A binder for this site on Acinetobacter acylphosphatase faces a surface rich in arginine and lysine, wrapped around a glycine-containing loop whose backbone lies open to a partner. The chemical problem is that charged and polar groups are already well served by water, so any side chain that displaces the water must offer a suitable contact in return.

The target had this sequence: MQQGFYLTVMGKVQGVGYRRWFAKQAQAKGLTGYVKNLANGEVEAVIYGERCAVQEMLDQSLVGPSRAEVTYLHYRSYDQTDDQGFSIVR

The starting design was an 88-residue helical minibinder: NNIPMADLSRRQREAVRIEAGSRADDHVEDLIEQLQAAGLDHTPEGKRMHDAAKSLFKRFMVALHAAESLRQVAELLRGFQREFRRIQ

Co-folded model of the target and the binder:
Amino acid sequence: MQQGFYLTVMGKVQGVGYRRWFAKQAQAKGLTGYVKNLANGEVEAVIYGERCAVQEMLDQSLVGPSRAEVTYLHYRSYDQTDDQGFSIVR
Amino acid sequence: NNIPMADLSRRQREAVRIEAGSRADDHVEDLIEQLQAAGLDHTPEGKRMHDAAKSLFKRFMVALHAAESLRQVAELLRGFQREFRRIQ
């Protein structure tokens, strides 16, 4: 079963290696989508793929790399299918 | 390249800040990968370099949001890159 989410990650999540960490996690799980820094200091992402892998990615998104301090994760259903792999967007 | 930020649309100002912020963050991500590849990420020196990079990035982002022109954005990014090299 395929599932997709749009995420907004809040906290100390820029300048800590979050995007590259996120992309590696998503790629290892076979997910498609992207991760991008926002102007307000938050990180946005889209993840799409196998339901169990997507749920694991949501759980991992709250953890982040060691120097990140995730304070809140907002997510909503997302059915976009344009992404062909997982990328870091500027 | 001395276009005032006030002359840009809100969307354009956001795009400028995202691009410059992301370029600065790329340097931090490169450092983290280099430290991990060298086995230094858990050492006191690795922690010092991480902390310095995080502090520099934070100060850069504050200054970036106060920048009044595209020229100032470019100068801030060049200054960040210069200071970042000294961490390494």

All structures and changes in binding described here were predicted by computation, and none was measured.

Helix 1 of the binder presented D25, D26, E29, D30 and E33 to a basic patch formed by the target's R19, R20, K24 and R90. Helix 2 lay along the target loop from K12 to G17 and reached target R67. Each mutant was made from the best design so far and compared with it.

The first mutant combined F57->I and H65->R in helix 2 and was predicted to destabilize the complex greatly. F57 had rested against target Q14 and G15, while H65 had hydrogen-bonded to the backbone of target A39. The mutant could not be placed reliably on the target. A branched isoleucine may cover the loop less well than a flat ring, and arginine adds positive charge near a basic surface, but the two effects could not be separated.

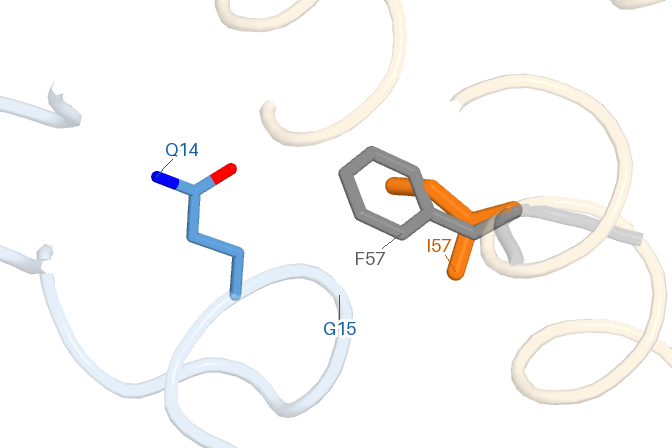
F57->I overlaid on the earlier design's pose near target Q14 and G15, with the old side chain gray, the new one orange and target residues blue. Throughout, dashed lines are the polar contacts of just the one model drawn; the description keeps to bonds found in a majority of the models.

For M61->I, also in helix 2, the predicted effect was negative. Methionine had only grazed target Q14, and isoleucine made no lasting contact. Binder K54 also lost its packing against target V16, suggesting that the shorter, branched side chain altered how the helix sat on the loop.

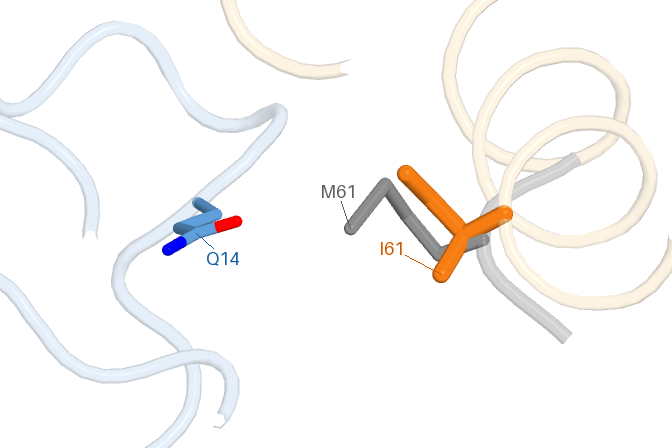
M61->I beside target Q14.

D25->Q, in helix 1, had a strongly negative predicted effect. The aspartate had packed against target R19 and formed a salt bridge with it, while hydrogen-bonding to target N37 and the backbone of target G15. Glutamine is neutral and one carbon longer, so it probably could not satisfy all three partners, and no dependable binding arrangement emerged.

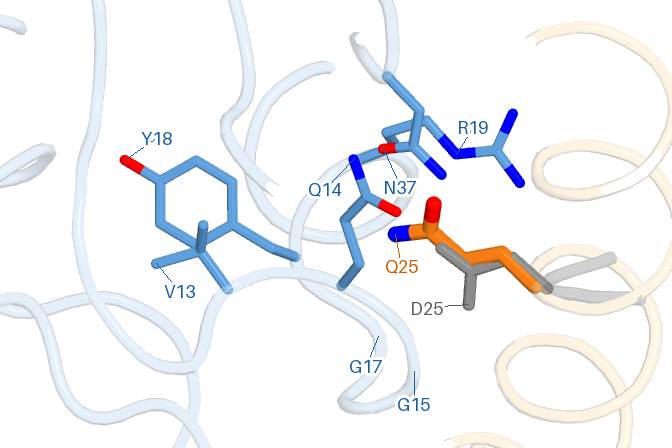
D25->Q overlaid on the earlier design's pose, near target G15, R19 and N37.

At the same position, D25->H was predicted to destabilize the complex severely, again leaving the binder's placement uncertain. Histidine can form hydrogen bonds, but its ring is bulky and normally carries no negative charge. Together the two substitutions suggested that polarity alone was insufficient here.

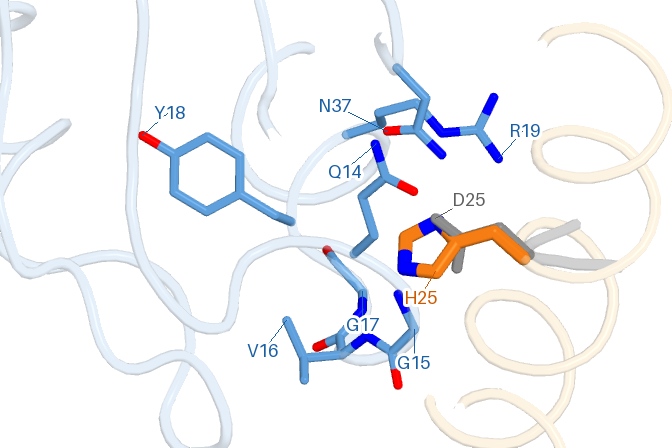
D25->H overlaid on the earlier design's pose, among target G15, R19 and N37.

The next mutant paired K58->Q in helix 2 with G79->A in helix 3 and was predicted to stabilize the complex. Neither original residue had made steady contact with the target. Afterward Q58 brushed target K12, A79 remained out of contact, and binder K54 gained a salt bridge to target E69. Removing a positive charge near a target lysine may have helped, as may alanine's greater preference for a helix, although neither edit was tested alone. Both were carried forward.

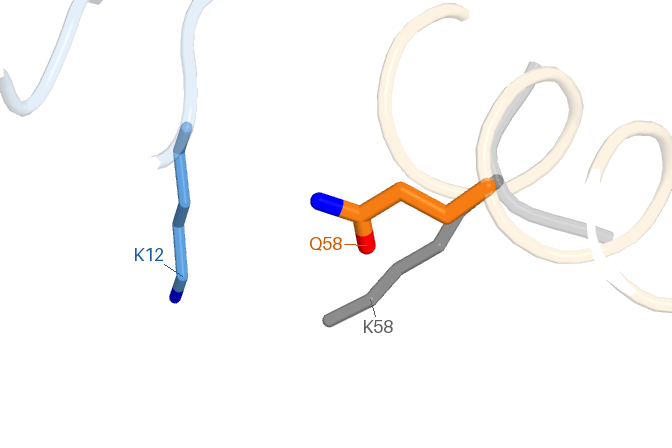
K58->Q beside target K12.

When E29->R in helix 1 was combined with K54->Q in helix 2, the predicted effect was strongly negative. E29 had packed against target G17, R19 and R20, engaging both arginines through salt bridges and backbone hydrogen bonds. K54 had touched target K12 and V16 and paired with target E69. No reliable pose was found for the mutant. Repulsion between the new arginine and the target's two was a plausible cause, though K54->Q may have contributed.

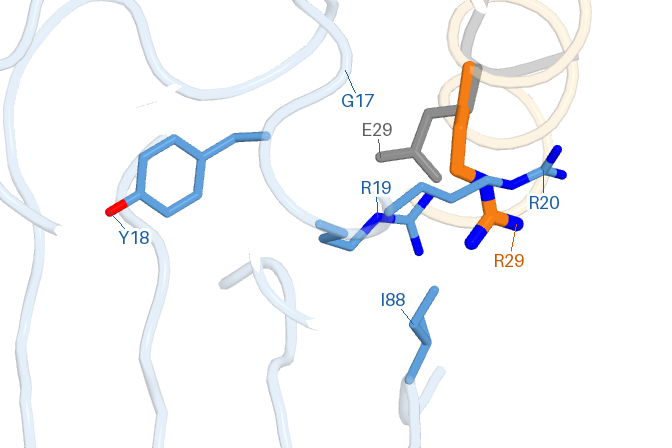
E29->R overlaid on the earlier design's pose, facing target G17, R19 and R20.

H50->Y, in helix 2, was predicted to stabilize the complex greatly. Histidine had packed against target R67 and hydrogen-bonded to it. Tyrosine retained the packing but hydrogen-bonded to the backbone of target G15, presumably because its hydroxyl reached farther. Target R67 also gained packing from binder I32 and a salt bridge from binder D41, and binder E33 packed against target R20, whereas binder K54 lost its contacts with target V16 and E69. One side chain now linked two parts of the site, which probably helped its neighbors settle into place. Y50 was kept.

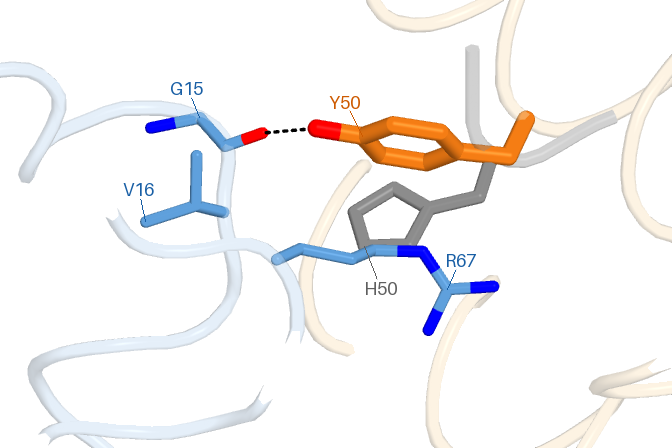
H50->Y with target G15, V16 and R67.

The predicted effect of F57->Y was negative. Tyrosine preserved the ring's packing on target Q14 and G15 and added a hydrogen bond to target Q14, so the contacts did not explain the result. Possibly the new bond failed to repay the cost of taking the hydroxyl out of water.

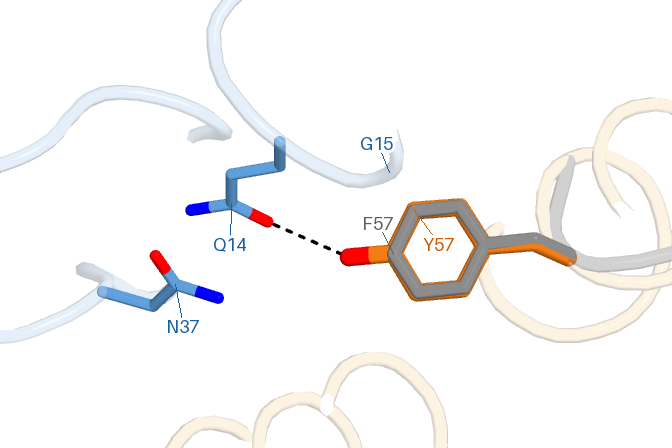
F57->Y near target Q14, G15 and N37.

One helical turn away, K54->Y was predicted to stabilize the complex. By this stage the lysine had no steady target contact, whereas tyrosine packed against target K12 and G15. An aromatic ring can lie against both a lysine's hydrocarbon chain and the backbone at a glycine, and the edit also removed a positive charge near target K12. Either could account for the gain, and Y54 joined the best design so far.

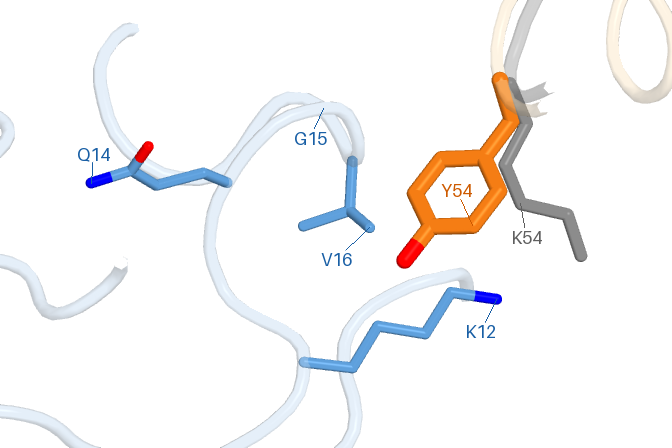
K54->Y alongside target K12, Q14, G15 and V16.

E29->A left the predicted stability essentially unchanged and was not adopted. Of the glutamate's many contacts, only packing on target R20 survived, and binder D25 lost its packing on target R19. Binder D26, however, gained a salt bridge to target R20, which may have compensated. This made the loss of glutamate alone an unlikely explanation for the earlier result with E29->R and K54->Q.

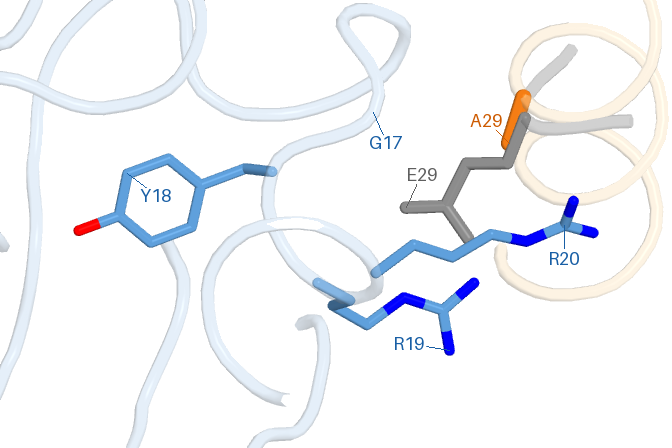
E29->A in front of target G17, R19 and R20.

For I18->T, in helix 1, the predicted effect was neutral. Isoleucine had packed against target K36, L38 and A39, while the smaller threonine hydrogen-bonded to the backbone of target A39. The polar contact apparently made up for the lost packing, and I18 stayed.

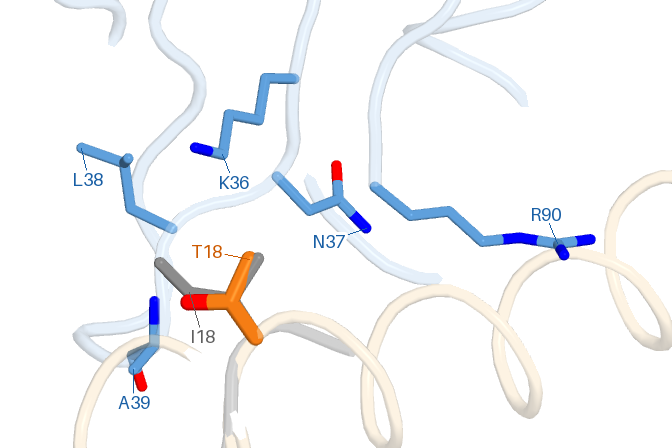
I18->T near target K36, L38 and A39.

Together, S22->D and D25->E in helix 1 were predicted to destabilize the complex greatly. D22 kept the serine's packing on target R90 and added salt bridges to target R19 and R90 and a hydrogen bond to target N37. E25 retained the aspartate's polar partners but packed on target Q14 and G15 instead of R19. Binder D26 switched a salt bridge from target R19 to R20, and binder I18 lost contact with target K36. The added contacts gave no clear sign of a penalty. The longer glutamate may have displaced the helix, or the clustered carboxylates may have repelled one another, but neither edit could be singled out.

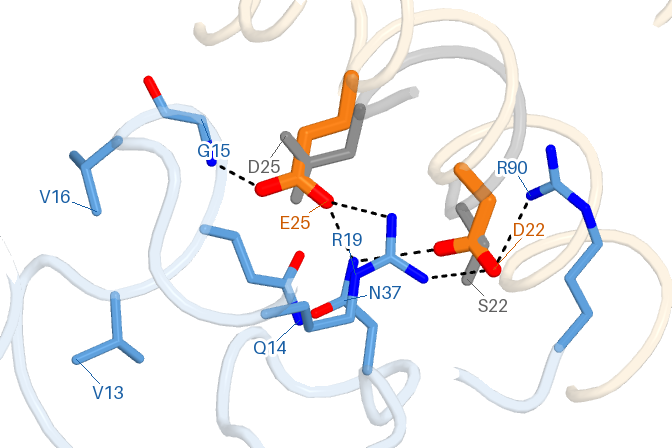
S22->D and D25->E with target Q14, G15, R19, N37 and R90.

A74->R, in helix 3, made no appreciable difference to predicted stability. Neither side chain made steady contact with the target, so the added charge was probably too distant to matter. Alanine was retained.

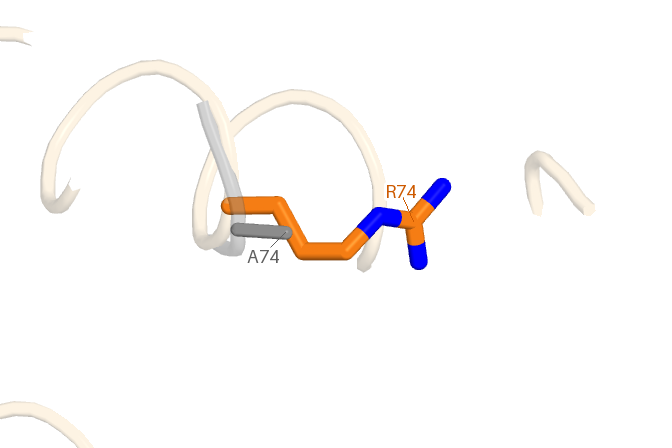
A74->R, with no target residue close enough to be drawn.

The mutant carrying R23->Y and D25->T in helix 1 had a large negative predicted effect. R23 had packed against target R90 despite their like charges, and tyrosine made only glancing contact there. T25 hydrogen-bonded to target R19 but lacked the salt bridge and the bonds to target G15 and N37. Binder E29 gained contacts with the target loop, while binder I18 and S22 lost packing. Loss of the aspartate's network was the likelier cause, given the single edits at position 25, although R23->Y was not isolated.

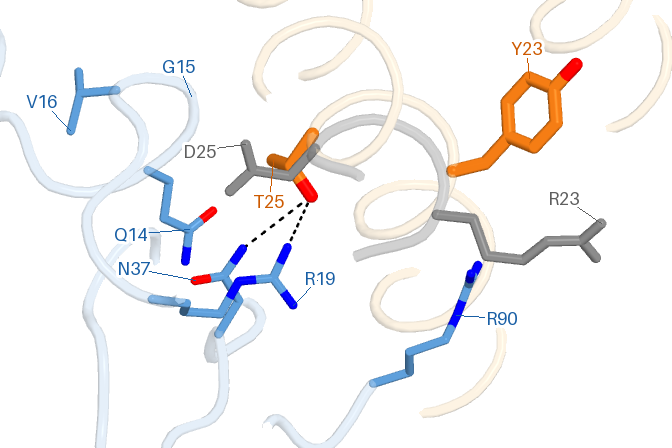
R23->Y and D25->T near target G15, R19, N37 and R90.

With E19->Q, in helix 1, the complex was predicted to be about as stable as before. The glutamate's packing and salt bridge with target R90 gave way to a faint contact, but binder R23 also ceased to sit close to that like charge. The two changes may have canceled, and E19 remained.

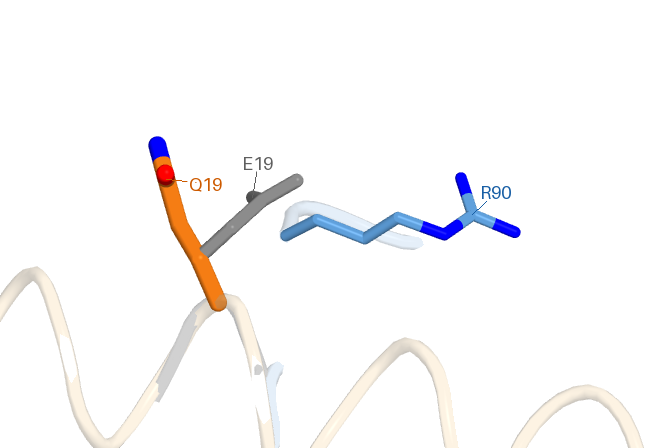
E19->Q beside target R90.

Farther along helix 1, E33->Q had a negligible predicted effect and was not kept. Packing on target R20 and salt bridges to target R20 and K24 were replaced by a hydrogen bond to R20. Ion pairs near an interface's edge often contribute little because water competes for them, which may have been the case here.

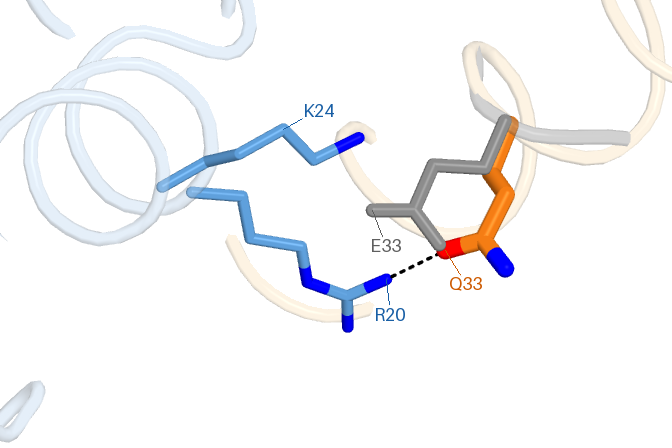
E33->Q facing target R20 and K24.

The best design overall carried H50->Y, K54->Y, K58->Q and G79->A. It had a confidently modelled interface and was predicted to form a far more stable complex than the starting design.

Its sequence was: NNIPMADLSRRQREAVRIEAGSRADDHVEDLIEQLQAAGLDHTPEGKRMYDAAYSLFQRFMVALHAAESLRQVAELLRAFQREFRRIQ

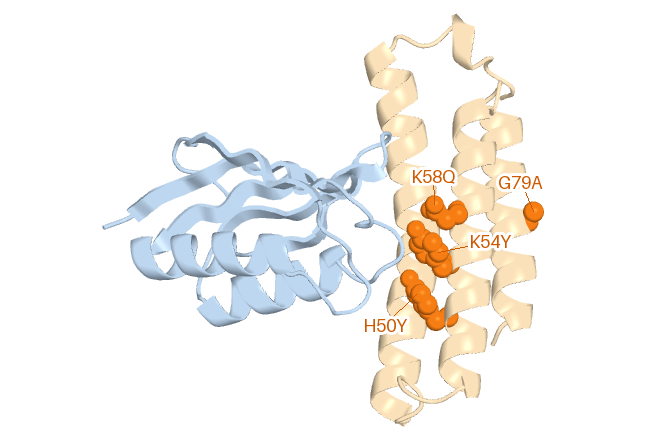
The whole final complex, with the target pale blue, the binder pale orange and the side chains that differ from the start as orange spheres.

For this target, the predictions favored a short, negatively charged side chain at binder position 25, where aspartate joined target G15, R19 and N37. Every mutant that replaced it fared much worse. They also favored aromatic rings along the target loop: tyrosine at 50 to span target G15 and R67, tyrosine at 54 against target K12 and G15, and phenylalanine at 57 against target Q14 and G15. Methionine was preferred to isoleucine at 61, and Q58 with A79 was favored as a pair.

Helix 1 was acidic where it met the target's arginines, yet E19, E29 and E33 could each be neutralized singly with little predicted cost, and position 18 accepted threonine. The predictions argued against lengthening or neutralizing D25, against adding a hydroxyl to F57 and, less certainly, against placing a positive charge opposite target R19 and R20.